Designing an antibody Fv against a DUF3343 protein

The target is a DUF3343 domain-containing protein from Spirochaetota, possibly a single domain of it: MNQFIATFHSQYGAVQFLKHARDYHIDCRLAPVPRILSSSCGTCAYYTYKDWNPGFVMKDLESIYKASDTSYELVFSNEDTL

The starting Fv, numbered sequentially along each chain: VH: EVQLVESGGGLVQPKGSLKLSCAASGFTFDDYSMNWVRQAPGKGLEWVARIRDEIFDYVTYYADSVKDRFTISRDDSQSMLYLQMNNLKTEDTAMYYCVRGALEYWGQGTSVTVSS VL: DIQMTQSPASLSASVGETVTITCRASGNVYSLVAWFQQKQGKSPQLLVYNADDLEDGVPSRFSGSGSGTQYSLKINSLQPEDFGSYYCQHYYSGRSTFGGGTKLEIK

Backbone model:
């Protein structure tokens, strides 16, 4: 199990992601974006899952990072949806 | 306590129509996608349709076997799920289950028989 | 359109034995796989979700495993109440597909 952080273009996108995770049995919570990460919206979603999967891509999703003790690795960026 | 209660099943002739209902209680219905799953007598489970909640604009998905014949819908104000079944075929004979979200809660089912 | 191929279709085993049921997906389902138990005349019950997470109240003798396209349900120390039908299911892309089922009979 790995921890991921999703960032969004809007608060609406964050709420949408939370409800998506619920329908997929995925633990997810909203929280302030860590200061070290750059984001359009101040709210991110922390979720725990086995690995990255493309089923989490949504309209307002900005980026997904894989979290570790000391770092964040970018694993997906939704740059083409600006 | 979560409850899902299906109704509207019965005997209908081929090419006929039937509308199933599911009354939901014990949870915030608006927050969940909803499904219909069916089981023909002596056969396995078949997922039929899903409808997502309002934040996803009520997007619907259908199994190929029922596409263009069945319509899933919901009324969040009354916590009701529906399945409109048109142009029924004998192979649609089954127990129809109302199922929440990622299939974690199932109703008791309503029986549909399509026979001449 | 991802298919789930479940095997075996039927299985006969004695109380106390360990049995394994398998499902193969025709494409990657990213561990979005559930397992259900259905006793005769009853609605299905969720056992395992996300390939290996046990639903609350399910005995620890049940376990799920797998990734990618290969998934398994294992029942250790089979009990009389475990007899019934078992189904795998993927829920990856908004659409869903069940495996054909496994009827587990006690010898």
């Amino acid at each position: 199990m790995n921890q991921f952080i999703a960032t969004f273009h809007s608060q609406y996108g964050a709420v949408q992601f939370l409800k998506h995770a619920r329908d997929y049995h995925i633990d997810c919570r909203l929280a302030p974006v860590p200061r070290i990460l750059s984001s359009s919206c101040g709210t991110c979603a922390y979720y725990t899952y086995k690995d990255w999967n493309p089923g989490f891509v949504m309209k307002d999703l900005e980026s997904i990072y894989k979290a570790s003790d000391t770092s964040y690795e970018l694993v997906f960026s939704n740059e083409d949806t600006l | 306590e979560v409850q899902l209660v299906e109704s509207g099943g019965g005997l209908v002739q081929p090419k006929g129509s039937l509308k199933l209902s599911c009354a939901a209680s014990g949870f915030t219905f608006d927050d969940y996608s909803m499904n219909w799953v069916r089981q023909a007598p002596g056969k396995g489970l078949e997922w039929v349709a899903r409808i997502r909640d309002e934040i996803f604009d009520y997007v619907t998905y259908y199994a190929d076997s029922v596409k263009d014949r069945f319509t899933i819908s919901r009324d969040d104000s009354q916590s009701m799920l529906y399945l409109q079944m048109n142009n029924l075929k004998t192979e649609d004979t089954a127990m129809y289950y109302c199922v929440r979200g990622a299939l974690e809660y199932w109703g008791q089912g309503t029986s549909v028989t399509v026979s001449s | 359109d991802i298919q789930m191929t479940q095997s075996p279709a039927s299985l006969s085993a004695s109380v106390g034995e360990t049995v394994t049921i398998t499902c193969r997906a025709s494409g990657n389902v990213y561990s979005l796989v559930a397992w259900f138990q259905q006793k005769q005349g009853k609605s299905p019950q969720l056992l395992v979700y996300n390939a290996d997470d046990l639903e609350d109240g399910v005995p620890s003798r049940f376990s799920g495993s797998g990734s990618g396209t290969q998934y398994s349900l294992k029942i250790n120390s089979l009990q009389p109440e475990d007899f019934g039908s078992y189904y795998c299911q993927h829920y990856y892309s908004g659409r869903s597909t069940f495996g054909g089922g496994t009827k587990l009979e006690i010898k």

All structures and outcomes here are computed predictions, not measurements.

1. Is H:S33G, in CDR-H1 of the heavy chain, better, worse or a tie? A predicted tie. Serine hydrogen-bonds to target D23, and glycine does so through its backbone, which may make the hydroxyl dispensable. The starting design remains the parent sequence.

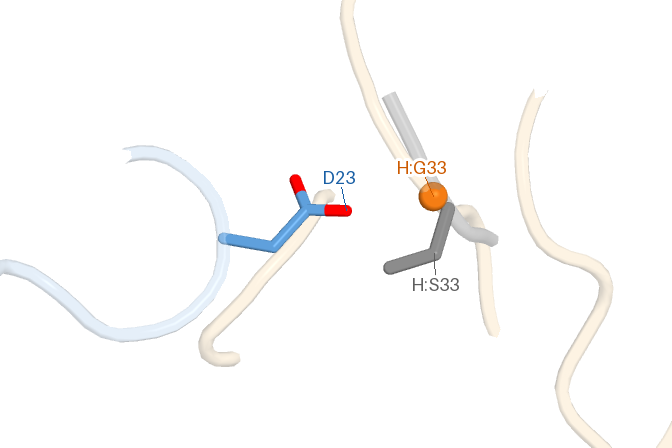
H:S33G beside target D23, with the old side chain gray, the new one orange and target residues blue. Here and below, any dashes link polar atoms that lie close in one sampled model; only those that persist from model to model count as bonds in the text.

2. After H:D53E, in CDR-H2, how well does the Fv bind? Probably better than before, the prediction says. Aspartate only grazes target K19, while the longer glutamate sits near the like-charged target D23, which hardly explains a gain. New contacts from H:D31 to target R22 and H:A102 to target D23 may contribute. This becomes the parent sequence.

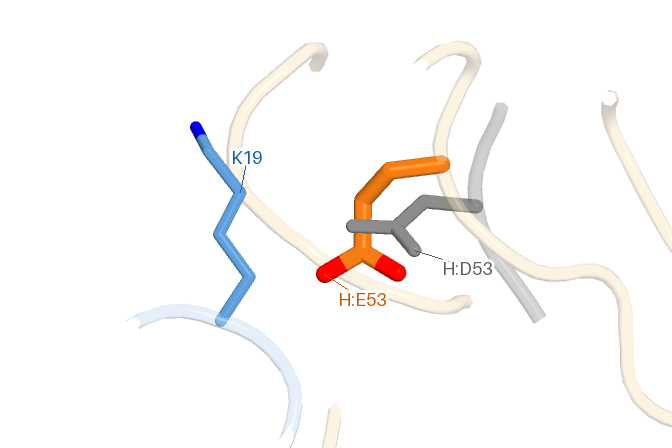
H:D53E with target K19.

3. Which way do the light-chain replacements L:L32F and L:Y49S together shift affinity? Neither way; predicted affinity holds steady. In CDR-L1, leucine rests on target Y24, and phenylalanine also reaches target I26, Y49, N53 and F56. At framework position L:49, serine meets target H25 as tyrosine does. The broader contact brings no net gain, and neither replacement is kept.

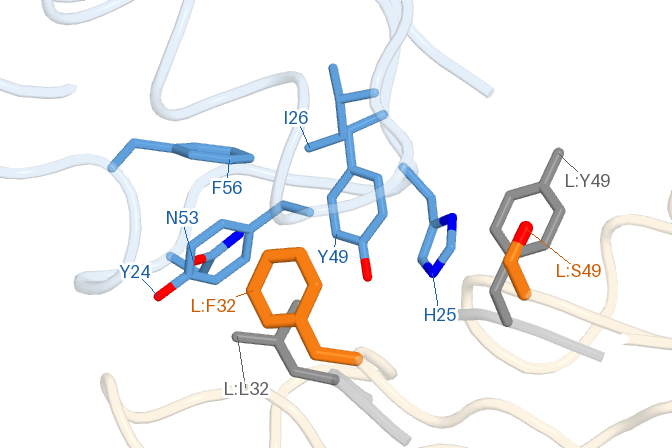
L:L32F and L:Y49S with target Y24, H25, I26, Y49, N53 and F56.

4. Does H:A102G, in CDR-H3, make the binder stickier? No, it is predicted to be about equally sticky. Glycine gives up alanine's packing against target D23 and H25 but retains the backbone hydrogen bond to H25, so the methyl group seems to add little. Alanine stays in the parent sequence.

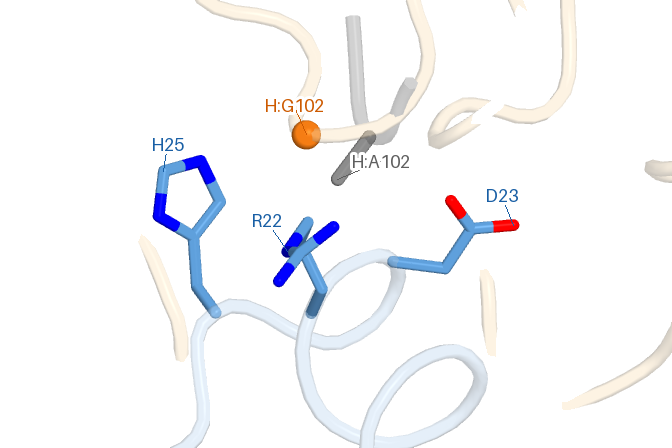
H:A102G with target R22, D23 and H25.

5. Does L:L32Q weaken binding? No, modelled binding looks unaffected. Glutamine lies against target Y24 as leucine does, and its amide adds a hydrogen bond to target N53. Meanwhile L:Y30 loses its own bond to N53, so the two may cancel. Leucine stays.

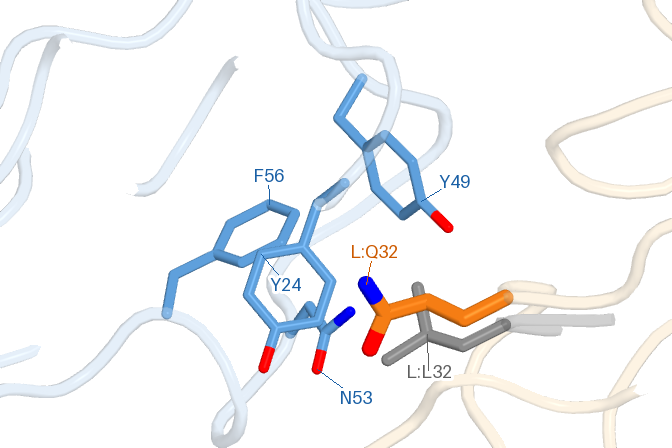
L:L32Q with target Y24, Y49, N53 and F56.

6. Is L:Y49F positive, negative or null for affinity? Null, by prediction. Both rings lean on target H25, suggesting that the tyrosine hydroxyl contributes little. The parent sequence is unchanged.

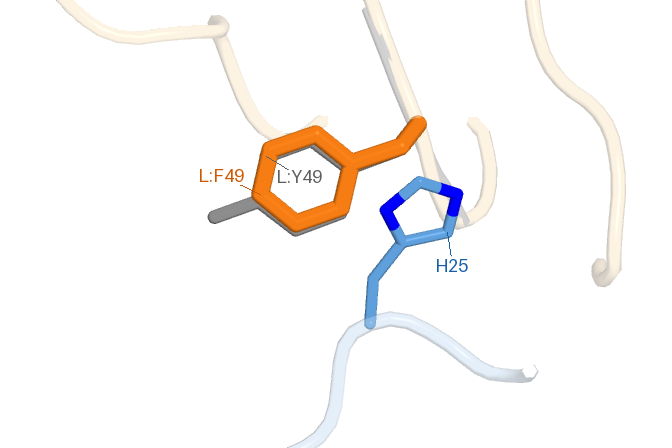
L:Y49F with target H25.

7. Does L:Y92S, in CDR-L3, come out better, worse or tied? Worse, in the prediction. Tyrosine lies against target G55, whereas the short serine merely brushes target Y24. A ring can sit close to a glycine's exposed backbone, and losing that contact without adequate compensation may be the cost. Tyrosine stays.

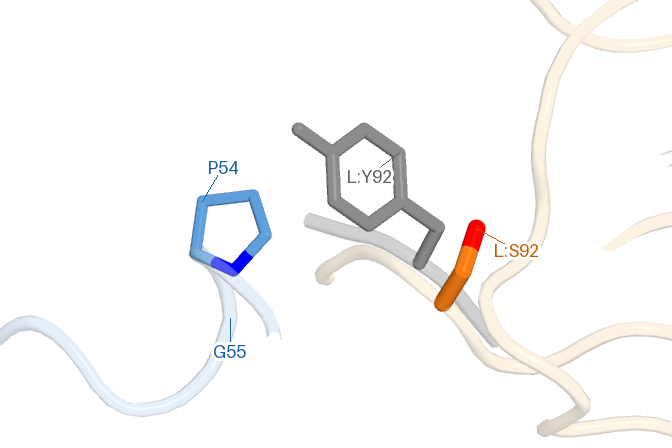
L:Y92S with target P54 and G55.

8. How well does the Fv bind after H:R52F and H:F56M, both in CDR-H2? Less well than before, it is predicted. Phenylalanine at H:52 trades arginine's salt bridge with target D23 for packing on target H20. Methionine at H:56 preserves contact with target Q16 and H20 and adds M58. The lost charge pair is a plausible cause, but this step cannot separate the replacements. Both are dropped.

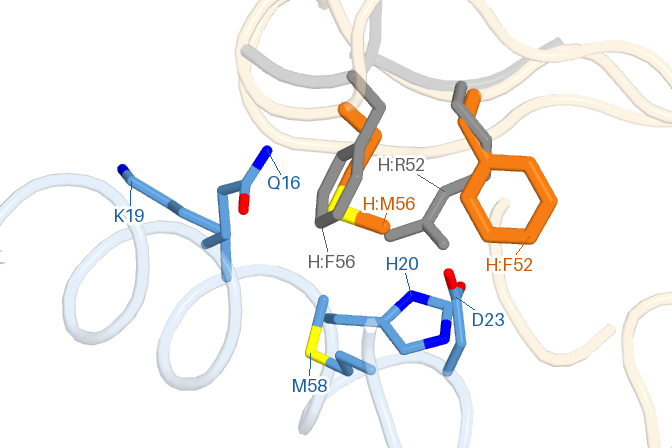
H:R52F and H:F56M with target Q16, K19, H20, D23 and M58.

9. In which direction do H:F56N and H:A102G move affinity? Upward; predicted affinity rises. Phenylalanine simply rests against target Q16 and H20, while asparagine hydrogen-bonds to the Q16 backbone and to H20, plausibly suiting this polar stretch of helix. Glycine again keeps the backbone bond to target H25. Since H:A102G alone ties on the same parent sequence, the gain seems to need the asparagine, possibly in concert with glycine. Both enter the parent sequence.

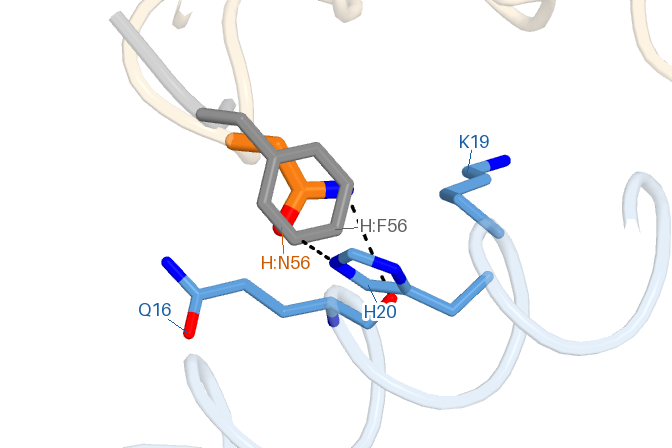
H:F56N with target Q16, K19 and H20.

10. Is the binder stickier with L:L32F alone? No, about equally sticky in the model. Leucine now touches target Y24, Y49 and F56, and phenylalanine adds I26 and N53. As in step 3, extra bulk brings no evident benefit, and leucine stays.

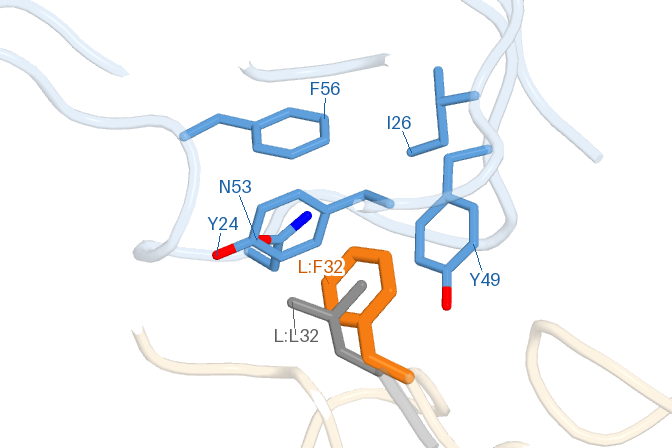
L:L32F with target Y24, I26, Y49, N53 and F56.

11. Does L:Y92D weaken binding? No, predicted binding is much the same. Aspartate abandons target G55 and only skims target D23 and Y24. However, H:R50 gains a salt bridge with D23, and L:S93 settles against target H20 and Y24. These may offset the missing ring, although the parent sequence also differs from that of step 7. Tyrosine is retained.

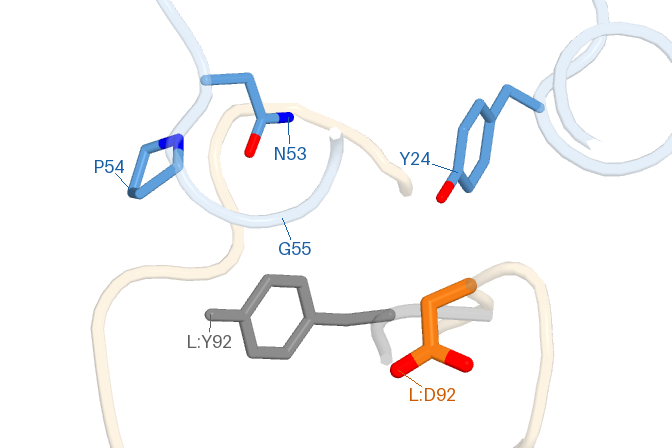
L:Y92D with target Y24, N53, P54 and G55.

12. Does H:Y32W, in CDR-H1, rate as positive, negative or null for affinity? Most likely null, as computed. Either ring lies against target R22. Aromatic faces pair well with arginine, and tyrosine apparently offers enough surface already, so the parent sequence stands.

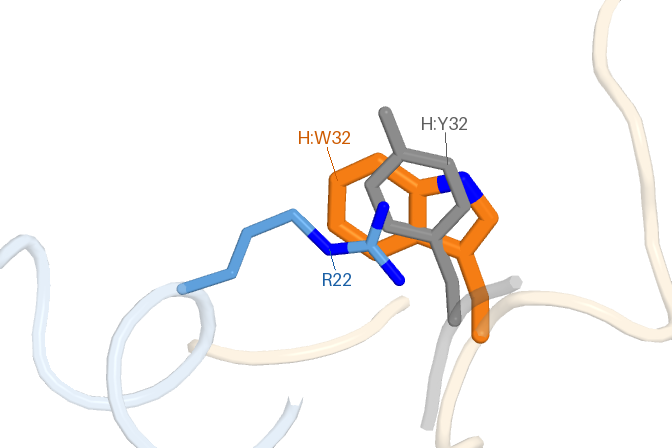
H:Y32W with target R22.

13. Is H:R52V better, worse or a tie? It is predicted to be worse. Arginine packs against target H20 and forms a salt bridge with target D23, while valine makes no lasting contact. H:R50 picks up a bridge to D23, evidently without making up the loss. Consistent with step 8, this position seems to favor a long, positive side chain. Arginine stays.

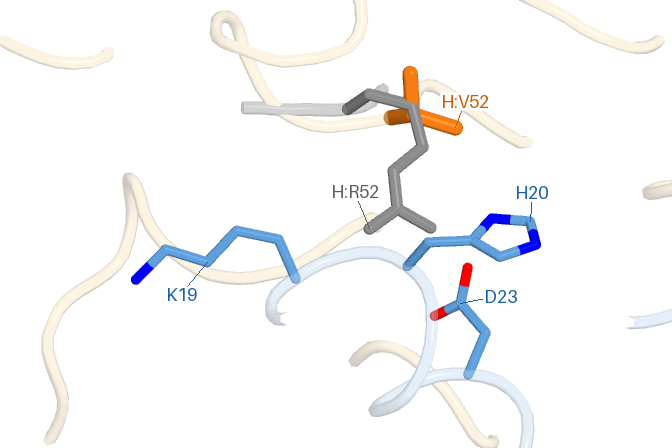
H:R52V with target K19, H20 and D23.

14. After H:S33K, how well does the Fv bind? Far less well, according to the prediction. Serine hydrogen-bonds to target D23, but with lysine the complex cannot be modelled reliably, so its contacts are unknown. Because glycine is tolerated, a reasonable inference is that lysine is too large here, despite its complementary charge. Serine stays.

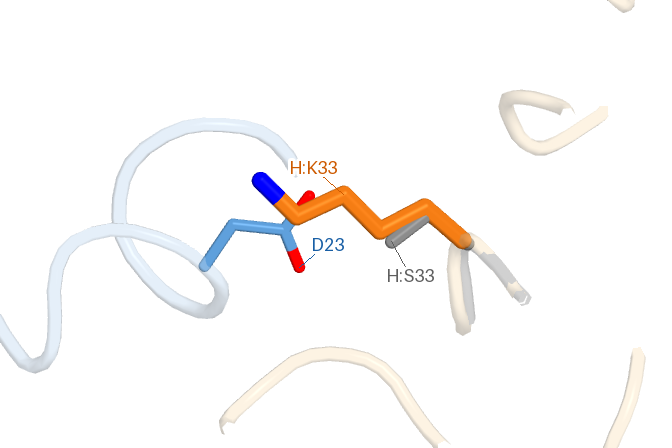
H:S33K, laid onto the parent sequence's pose, with target D23.

15. Which way does L:D53Q, in CDR-L2, shift affinity? Neither way, in the model. Aspartate forms a salt bridge with target K50, which neutral glutamine hardly reaches. That bridge seems expendable, perhaps because nearby L:D52 can also pair with K50. The replacement is not kept.

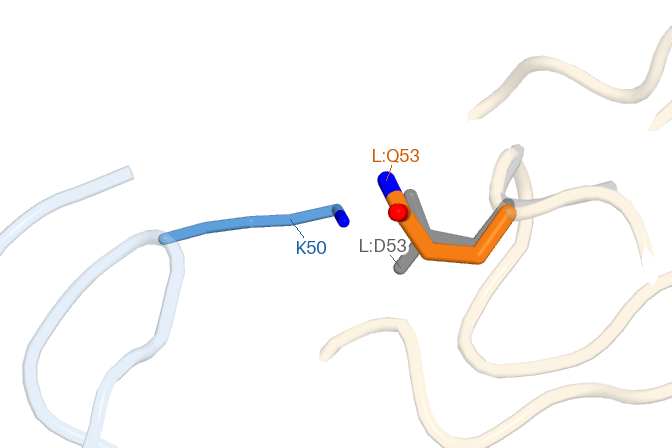
L:D53Q with target K50.

16. Does L:Y49H make the binder stickier? No, it is expected to be about as sticky. Histidine meets target H25 just as tyrosine, phenylalanine and serine do, so this position appears undemanding. Tyrosine remains.

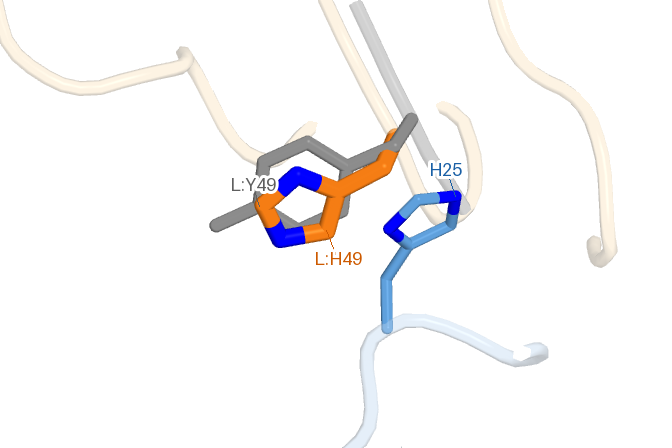
L:Y49H with target H25.

17. Do H:I55G and L:Y92Q together weaken binding? Yes, they are predicted to. In CDR-H2, isoleucine packs against target Y12, V15 and K19 and makes backbone hydrogen bonds to Y12 and Q16; glycine scarcely meets this helix. Glutamine at L:92 loses target G55 and finds no stable partner. Either loss could matter, and both replacements are dropped.

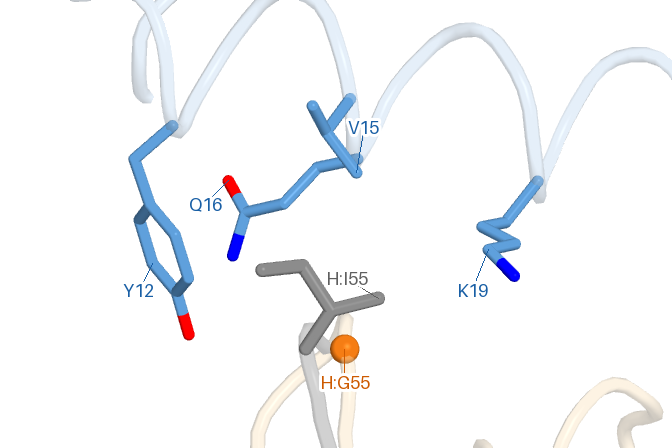
H:I55G with target Y12, V15, Q16 and K19.

18. Is L:L32V positive, negative or null for affinity? Positive, by prediction. Leucine touches target Y24, Y49 and F56, while the smaller valine touches only Y24. In CDR-L3, L:Y91 gains contact with target D23, and L:S93 gains a backbone hydrogen bond to Y24. Valine may let this loop settle closer, as the larger phenylalanine and glutamine would not. The replacement is kept.

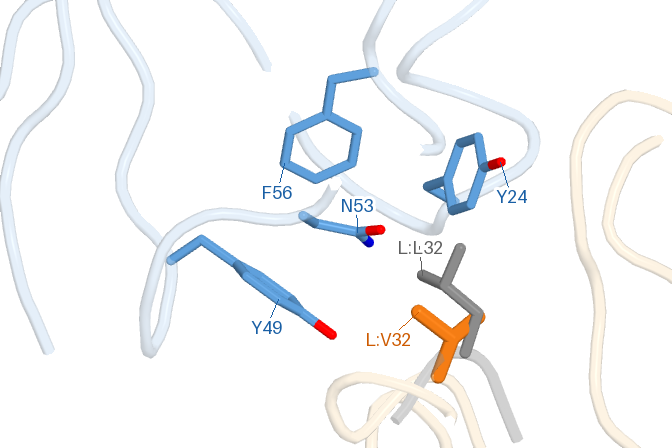
L:L32V with target Y24, Y49, N53 and F56.

The best design carries H:D53E, H:F56N, H:A102G and L:L32V. It has a confidently modelled interface and is predicted to bind far better than the start: VH: EVQLVESGGGLVQPKGSLKLSCAASGFTFDDYSMNWVRQAPGKGLEWVARIREEINDYVTYYADSVKDRFTISRDDSQSMLYLQMNNLKTEDTAMYYCVRGGLEYWGQGTSVTVSS VL: DIQMTQSPASLSASVGETVTITCRASGNVYSVVAWFQQKQGKSPQLLVYNADDLEDGVPSRFSGSGSGTQYSLKINSLQPEDFGSYYCQHYYSGRSTFGGGTKLEIK

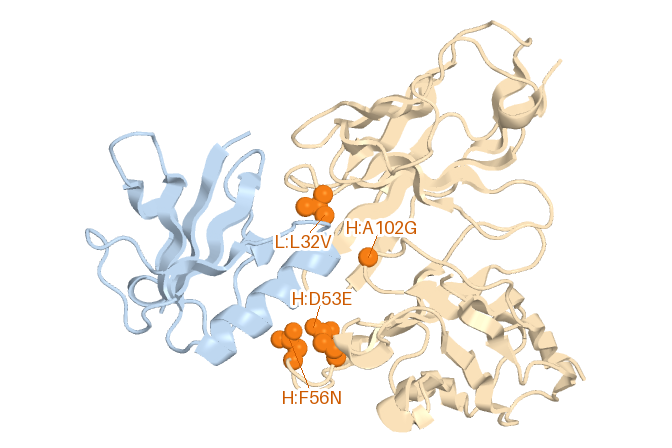
The final complex, with the target pale blue, the binder pale orange and side chains that differ from the start as orange spheres.

The predictions favor a binder that grips the target helix from Y12 to Y24. Target D23 is central, best met by arginine at H:52 and a small residue at H:33. Glutamate is preferred to aspartate at H:53, where it ends up against target K19. Asparagine at H:56, adopted with glycine at H:102, sits against target Q16. Isoleucine at H:55 covers the helix near target V15, though its contribution is never isolated, and tyrosine or tryptophan at H:32 serves for target R22.

On the light chain, the predictions favor compact valine at L:32 against target Y24. Tyrosine at L:92 covers target G55, with aspartate tolerated. L:49 and L:53 appear to allow some freedom.

They argue against lysine at H:33, trading the H:52 arginine for a hydrophobic residue, serine at L:92, and combining glycine at H:55 with glutamine at L:92. Larger rings at H:32 or L:32 bring no predicted gain: against this target, fit appears to matter more than added bulk.